# Antibody variants against a cupin type-2 domain-containing protein

Target, a cupin type-2 domain-containing protein from Alphaproteobacteria: MRKILASVLLLTAASFATGAHALDSSGTPVVVTPLASRTTTASGQPITLPRKNVQVLVSTYDIAPGATLPVHRHPFPRYAYVQAGTLKVTNVETGNSNTYKTGDFIIEMIGQWHQATNIGDGPVKLLVIDQVEEGAKNTELRQ

Starting antibody Fv, numbered sequentially along each chain: VH: QITLKESGPTLVKPTQTLTLTCTFSGFSLSTNAVGVSWIRQPPGKALEWLASIYSSDNKEYNPSLKSRLTVTKDTSKNQVVLTMTNMDPVDTATYYCARLVGSYFDYWGQGTLVTVSS VL: DIQMTQSPSSLSTSVGDRVTITCRASQDIIVFLAWYQQKPGKAPKLLIYDASTLQSGVASRFSGSGSGTDFTFTISSLQPEDVATYFCQQALRYPLTFGQGTKLEIK

Structure prediction before any mutation:
């Protein structure tokens, strides 16, 4: 039986990380290394974007070693780049987990309950990008 | 029992370099996901975080002061050292070291008042 | 940087009264907020972390609530030994930042 996880798509990112794609006028090649090319979220959903009054929120998170973000969900798209550390994200609805390391790009699940834990011994540093409708919050906690 | 204690000069002149040592017991920076941070409090004012160092040797600095700060550890001595260059009278404050867990400060030293004046 | 704003800046009330102090973050910090007590001439003491979790050894009259940007610290029945300045601190990201403090006095 074939198991399709978001981590499988991240493992196939090696098919995107080949070869130089650019030139420059100084004779030094510009190297482009793809990190992600996805049409689906980490849980396999279609990526659904806000259509009107789009606001982009960019922030950083510093998640302490062993810390767990409580169970939450994002009604709008969230992307994250792991600048440092090792983050485990668990879909609470399915029990499936993905582990992300320095340099990984996360296309987070939309509207599904999940939890994140820093499983490393140093801080996890994330660059977080939300695409929301203007004025909307993008984190809802579960009681 | 977890304790931390700050030591170093209490009076420095403008432009001098301050060196403070935090000596702690009851925990170690050799293992576990913990750290030690330096926080200061000018008289009658809010606390200001300065720097953190983790058991992993990852370091974090307040960006407004980063060019002036260095934090190091000696795990075998249970010590963390803060160095702050180019001291100015506005840097007069009580300086604390504290244990860092989950980005919170669960145990604090008693603090040491550092006065910067001619 | 995430700015933390406390209200009120000072408060004077009677023993046995319920005390409420608020803290507002300039950005969503989820639940990554702590409350500290600092008695005159002493170092701060951690009372509450993760917005509502009571630190071990802290009296049950202290509590915290909130998420996102708005947080509340409560003393259910003020005791004489609770005279102190109270600070909130966000822990979502560096630089770690503190509220300006709320000075609590007894009438």
């Amino acid at each position: 039986m074939r198991k399709i996880l978001a981590s499988v798509l991240l493992l196939t990112a090696a098919s995107f990380a080949t070869g130089a794609h650019a030139l420059d006028s100084s004779g030094t090649p510009v190297v482009v290394t793809p990190l992600a090319s996805r049409t689906t979220t980490a849980s396999g959903q279609p990526i659904t974007l806000p259509r009107k009054n789009v606001q982009v929120l960019v922030s950083t998170y510093d998640i302490a070693p062993g810390a767990t973000l409580p169970v939450h969900r994002h009604p709008f798209p969230r992307y994250a780049y792991v600048q440092a550390g090792t983050l485990k994200v668990t879909n609470v609805e399915t029990g499936n987990s993905n582990t992300y390391k320095t340099g990984d790009f996360i296309i987070e699940m939309i509207g599904q309950w999940h939890q994140a834990t820093n499983i490393g011994d140093g801080p996890v540093k994330l660059l977080v990008i939300d695409q929301v409708e203007e004025g909307a919050k993008n984190t809802e906690l579960r009681q | 029992q977890i304790t931390l204690k700050e030591s170093g000069p209490t009076l420095v002149k403008p432009t001098q370099t301050l060196t403070l040592t935090c000596t702690f017991s009851g925990f170690s920076l050799s293992t576990n996901a913990v750290g030690v941070s330096w926080i200061r409090q000018p008289p009658g004012k809010a606390l200001e975080w300065l720097a953190s160092i983790y058991s992993s040797d990852n370091k974090e600095y307040n960006p407004s002061l980063k060019s002036r700060l260095t934090v190091t550890k000696d795990t075998s001595k249970n010590q963390v050292v803060l160095t702050m260059t180019n001291m100015d009278p506005v840097d007069t404050a009580t300086y604390y070291c504290a244990r860092l867990v989950g980005s919170y400060f669960d145990y604090w030293g008693q603090g040491t008042l550092v006065t910067v004046s001619s | 940087d995430i700015q933390m704003t406390q209200s009120p800046s000072s408060l004077s009330t009677s023993v046995g009264d319920r005390v409420t102090i608020t803290c507002r973050a300039s950005q969503d910090i989820i639940v990554f907020l702590a409350w500290y007590q600092q008695k005159p001439g002493k170092a701060p003491k951690l009372l509450i972390y993760d917005a509502s979790t009571l630190q071990s050894g802290v009296a049950s009259r202290f509590s915290g609530s909130g998420s996102g940007t708005d947080f509340t610290f409560t003393i259910s029945s003020l005791q004489p030994e609770d005279v102190a300045t109270y600070f909130c601190q966000q822990a979502l990201r560096y630089p770690l930042t503190f509220g300006q403090g709320t000075k609590l006095e007894i009438k």

Every structure and binding effect described here is a computed prediction rather than a measurement.

## Round 1

Would heavy-chain Y54L/light-chain R93T be predicted to mature affinity?

Result: No, it sharply erodes predicted affinity.

In the parent, the best design so far, heavy-chain Tyr54 in CDR-H2 rests on target Pro65 and Pro123. Light-chain Arg93 in CDR-L3 lies along target Thr60, Tyr61 and Asp62. Smaller side chains may lose this packing, but the variant has no reliable pose and neither swap can be blamed alone. The parent stays.

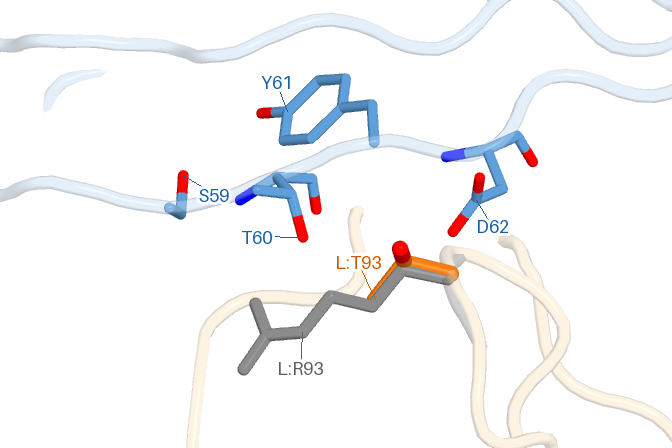
Light-chain R93T overlaid on the parent's pose near target Thr60, Tyr61 and Asp62, with the old side chain gray, the new one orange and target residues blue. In every panel, a dashed line is a polar contact in that particular model; only those that persist from model to model count as bonds in the text.

## Round 2

Which label fits the prediction for heavy-chain S56V/S103N: beneficial, detrimental or neutral?

Result: Beneficial, and this variant becomes the parent.

In CDR-H3, Ser103 only grazes target Asp62 and Ala64, whereas Asn103 hydrogen-bonds to the Asp62 backbone. In CDR-H2, Val56 packs against target Asp121, as serine did. Heavy-chain Asn32 gains packing and a hydrogen bond with Asp121, while heavy-chain Ala33 loses its packing against target Pro65. The new bonds plausibly help, though the swaps' contributions cannot be separated.

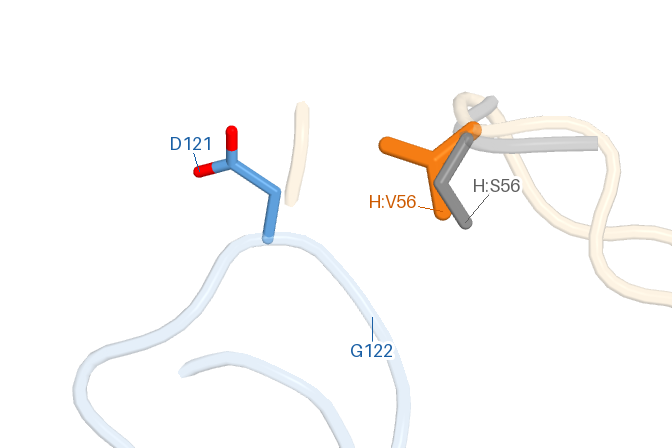
Heavy-chain S56V beside target Asp121 and Gly122.

## Round 3

Is the light-chain D28S variant predicted to bind worse than the parent?

Result: Yes, far worse, so it is dropped.

Asp28 in CDR-L1 has no consistent contact with the target, and the serine variant cannot be placed with confidence. The contacts do not explain this loss.

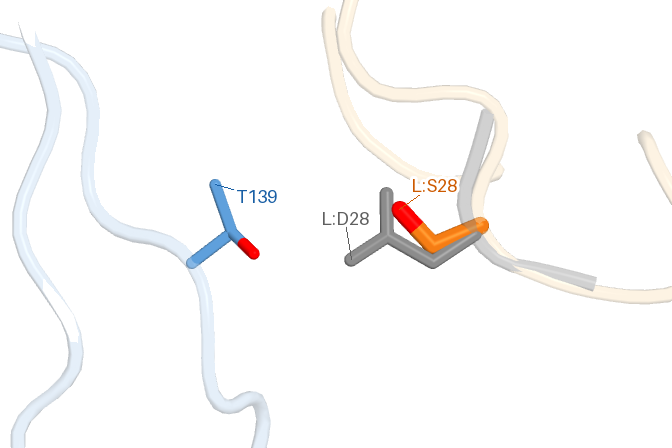
Light-chain D28S overlaid on the parent's pose, with target Thr139.

## Round 4

With heavy-chain N32S, is predicted binding increased, decreased or unchanged?

Result: Essentially unchanged, and the parent keeps Asn32.

Serine at this CDR-H1 position still sits against target Asp121 but lacks asparagine's hydrogen bond to it. That bond therefore seems to add little, perhaps because water can substitute for it.

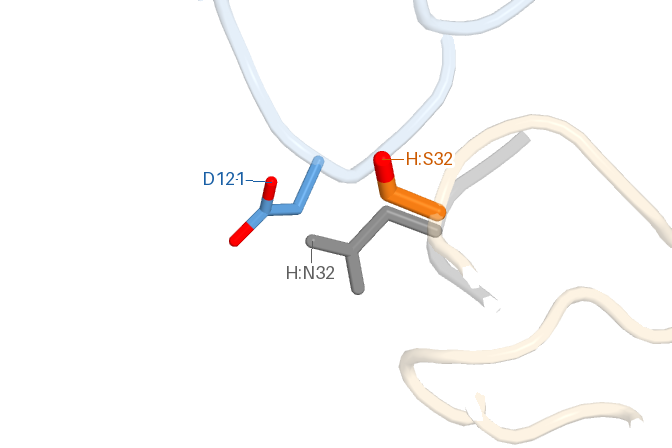
Heavy-chain N32S beside target Asp121.

## Round 5

In what direction, if any, would heavy-chain A33M move predicted binding?

Result: Steeply downward, so alanine stays.

The parent's Ala33, in CDR-H1, just brushes target Pro65. Methionine yields no dependable pose; its long side chain may not fit between the loop and the target.

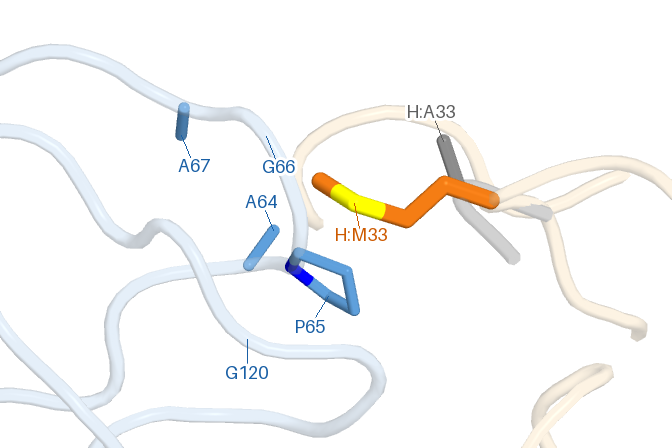
Heavy-chain A33M overlaid on the parent's pose near target Ala64, Pro65 and Gly66.

## Round 6

Would light-chain I30V be expected to mature affinity?

Result: No, it greatly erodes predicted affinity and is discarded.

Ile30 in CDR-L1 nestles against target Tyr61, Thr139 and Leu141. Valine is only one carbon smaller, yet the variant finds no convincing placement. This largely hydrophobic patch may need isoleucine's full reach.

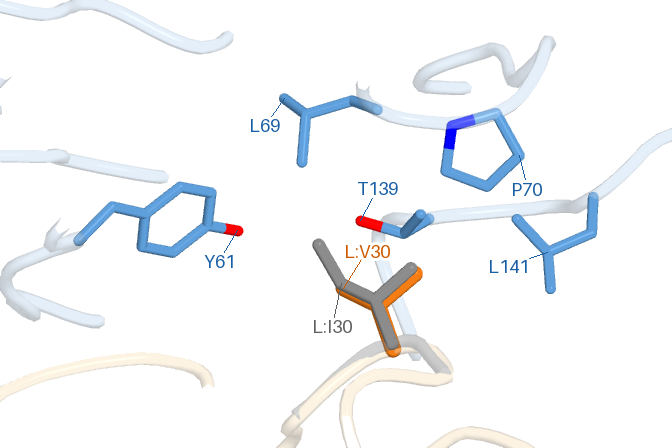
Light-chain I30V overlaid on the parent's pose near target Tyr61, Thr139 and Leu141.

## Round 7

Is light-chain R93F predicted to be beneficial, detrimental or neutral?

Result: Strongly detrimental, so arginine stays.

Light-chain Arg93 stretches across target Thr60, Tyr61 and Asp62, while phenylalanine leaves the pose uncertain. A rigid, nonpolar ring probably suits this partly polar strand less well than a flexible, positively charged side chain.

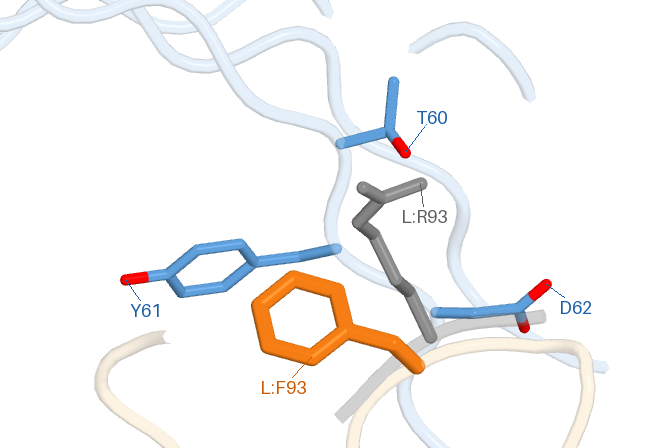
Light-chain R93F beside target Thr60, Tyr61 and Asp62.

## Round 8

Is the heavy-chain N32P variant expected to bind worse than the parent?

Result: Yes, much worse, and it is set aside.

Heavy-chain Asn32 touches and hydrogen-bonds to target Asp121; proline gives no trustworthy pose. Serine loses the same bond harmlessly, so the likelier cause is proline's constraint on the loop backbone.

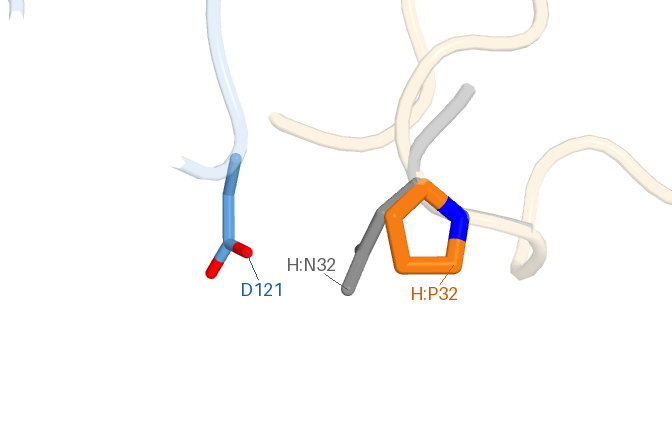
Heavy-chain N32P overlaid on the parent's pose near target Asp121.

## Round 9

Does heavy-chain A33V leave modelled binding increased, decreased or unchanged?

Result: Greatly decreased, so the parent stands.

Heavy-chain Ala33 lightly touches target Pro65, and the valine variant cannot be reliably positioned. Together with the methionine result, this suggests little room for a larger side chain.

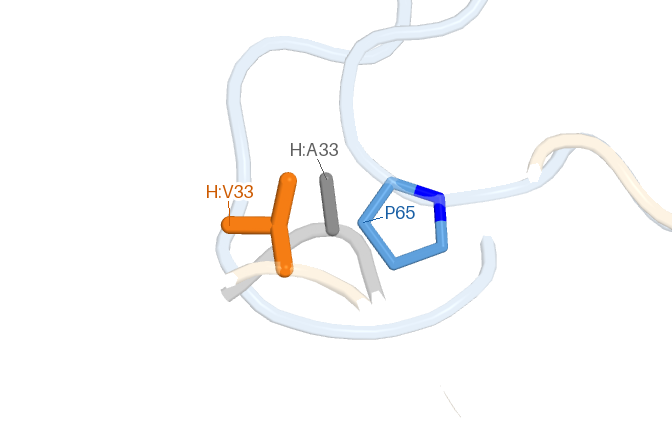
Heavy-chain A33V overlaid on the parent's pose near target Pro65.

## Round 10

Which way, if any, would heavy-chain N103H move computed binding?

Result: Far downward, so asparagine stays.

Heavy-chain Asn103 hydrogen-bonds to the backbone of target Asp62. Histidine can also form hydrogen bonds, but no credible pose emerges. Its bulkier ring may be unable to match the amide's geometry.

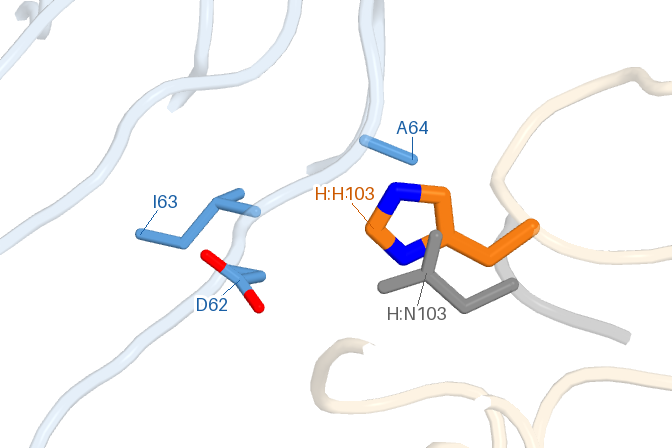
Heavy-chain N103H beside target Asp62, Ile63 and Ala64.

## Round 11

Would heavy-chain N32K be predicted to mature affinity?

Result: Yes, predicted affinity improves, and Lys32 joins the parent.

Lysine keeps the packing against target Asp121 and replaces asparagine's hydrogen bond with a salt bridge. Heavy-chain Ala33 also settles back onto target Pro65. Since neutral asparagine and serine perform alike, pairing a positive charge with the aspartate is a plausible source of the gain.

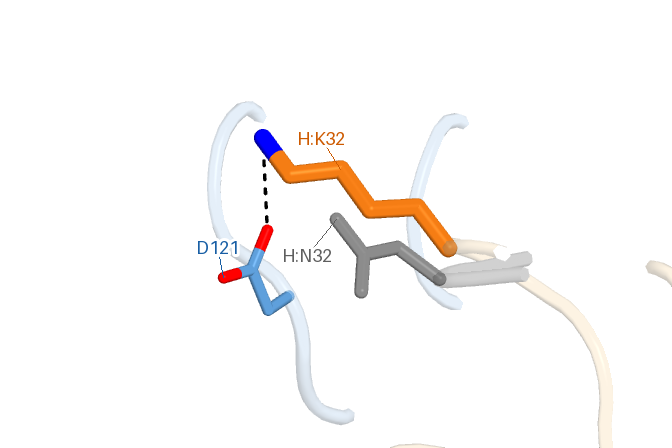
Heavy-chain N32K beside target Asp121.

## Round 12

Which label fits the modelled effect of heavy-chain Y54W: beneficial, detrimental or neutral?

Result: Beneficial, and Trp54 is carried forward.

Tryptophan retains tyrosine's contacts with target Pro65 and Pro123 and adds Ala64, which heavy-chain Asn103 now packs against too. The broader ring probably covers this nonpolar surface better. Meanwhile, target Asp62 loses its packing with light-chain Arg93 but is no longer close to the like-charged heavy-chain Glu60, which may ease repulsion.

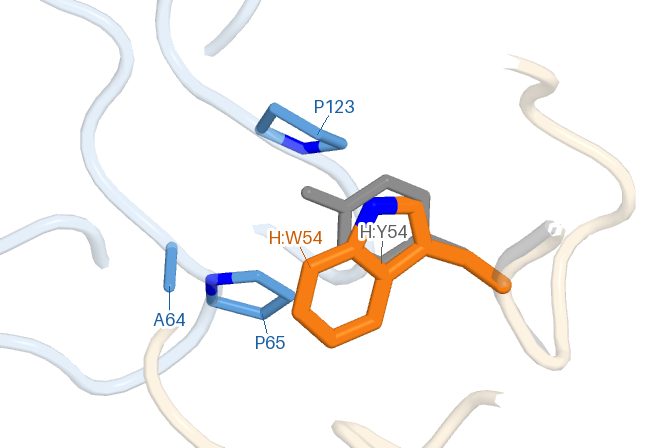
Heavy-chain Y54W beside target Ala64, Pro65 and Pro123.

## Round 13

Is the heavy-chain K32Y/light-chain Y94H variant predicted to bind worse than the parent?

Result: Yes, far worse, and neither swap is kept.

Tyrosine cannot reproduce the salt bridge from heavy-chain Lys32 to target Asp121. Histidine may disturb the packing and backbone hydrogen bond that Tyr94, in CDR-L3, makes with target Asp62. The pose is unresolved, and either swap or both could be responsible.

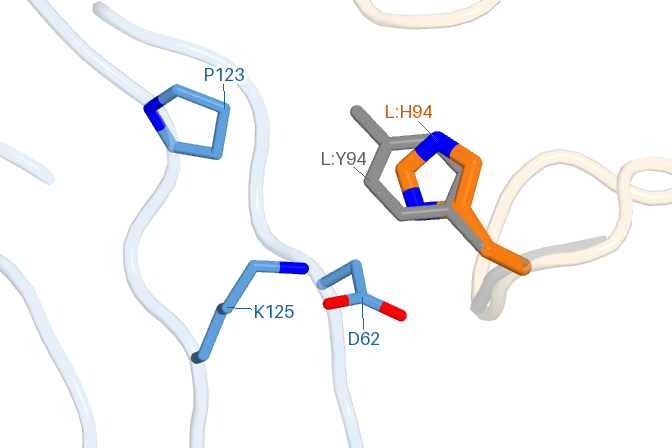
Light-chain Y94H overlaid on the parent's pose near target Asp62, Pro123 and Lys125.

## Round 14

With light-chain Q27L, is expected binding increased, decreased or unchanged?

Result: About unchanged, so the parent keeps glutamine.

Gln27 in CDR-L1 only skims target Ser59, and leucine makes no lasting contact. Light-chain Arg93 also loses a hydrogen bond to target Thr60, suggesting that neither interaction is decisive.

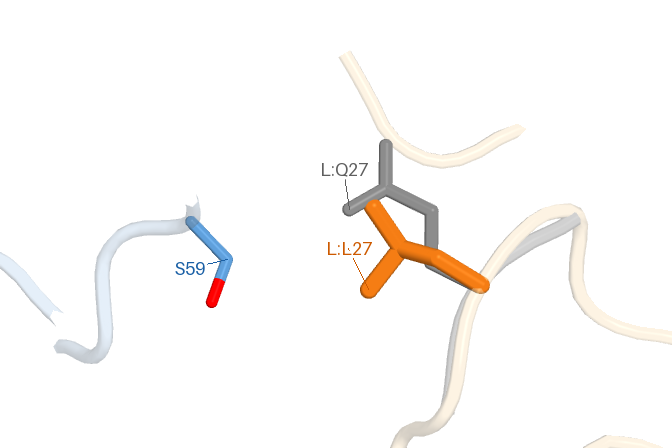
Light-chain Q27L with target Ser59.

## Round 15

In what direction, if any, would heavy-chain A33V/light-chain L92K move predicted binding?

Result: Sharply downward, and both swaps are dropped.

Heavy-chain Ala33 rests on target Pro65. Leu92 in CDR-L3 lies against target Tyr61 and forms a backbone-to-backbone hydrogen bond with target Asp62. The variant has no reliable pose. Lysine may suit that nonpolar contact poorly, but A33V alone is already very damaging in an earlier parent, so the effect of L92K is unknown.

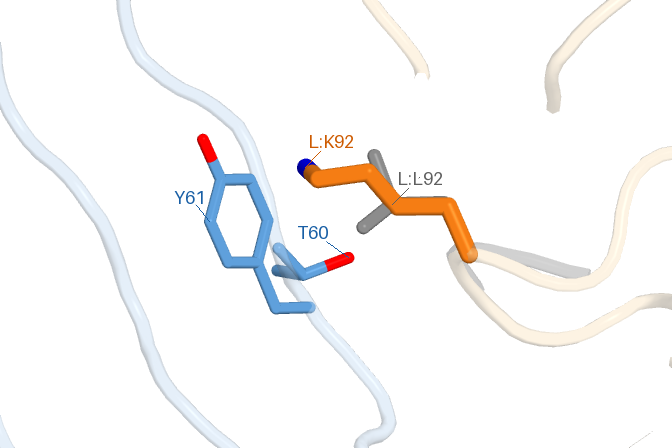
Light-chain L92K overlaid on the parent's pose near target Thr60 and Tyr61.

## What the predictions favor

The best design carries heavy-chain N32K/Y54W/S56V/S103N. Its modelled interface is confident, and its predicted binding is far better than the starting design's.

Final sequence: VH: QITLKESGPTLVKPTQTLTLTCTFSGFSLSTKAVGVSWIRQPPGKALEWLASIWSVDNKEYNPSLKSRLTVTKDTSKNQVVLTMTNMDPVDTATYYCARLVGNYFDYWGQGTLVTVSS VL: DIQMTQSPSSLSTSVGDRVTITCRASQDIIVFLAWYQQKPGKAPKLLIYDASTLQSGVASRFSGSGSGTDFTFTISSLQPEDVATYFCQQALRYPLTFGQGTKLEIK

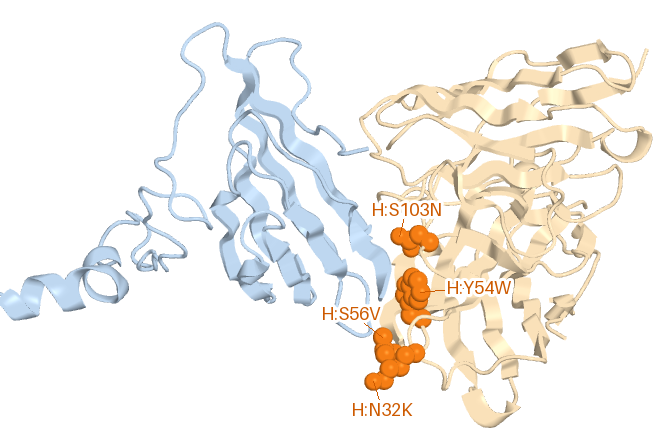
The final complex, with the target pale blue, the binder pale orange and side chains that differ from the start as orange spheres.

On the heavy chain, the predictions favor a positive charge at 32 facing target Asp121, a broad aromatic ring at 54 over target Ala64, Pro65 and Pro123, and a small residue at 33. They also favor, as a pair, valine at 56 against target Asp121 and a compact amide at 103 bonding to the target Asp62 backbone. Heavy-chain Asn58 against target Pro123 and heavy-chain Glu60, salt-bridged to target Lys125, remain untested.

On the light chain, they favor isoleucine at 30 against target Tyr61, Leu69, Pro70 and Leu141, with the untested light-chain Val31 and Phe32 extending that hydrophobic contact. Long, polar Arg93 follows the target strand at Thr60 and Tyr61, while its neighbors Leu92 and Tyr94 supply packing and backbone hydrogen bonds.

The predictions argue against bulk at heavy-chain 33, proline at heavy-chain 32, histidine at heavy-chain 103, a shorter side chain at light-chain 30 and phenylalanine at light-chain 93. They also favor keeping light-chain Asp28, even though it makes no steady contact with the target.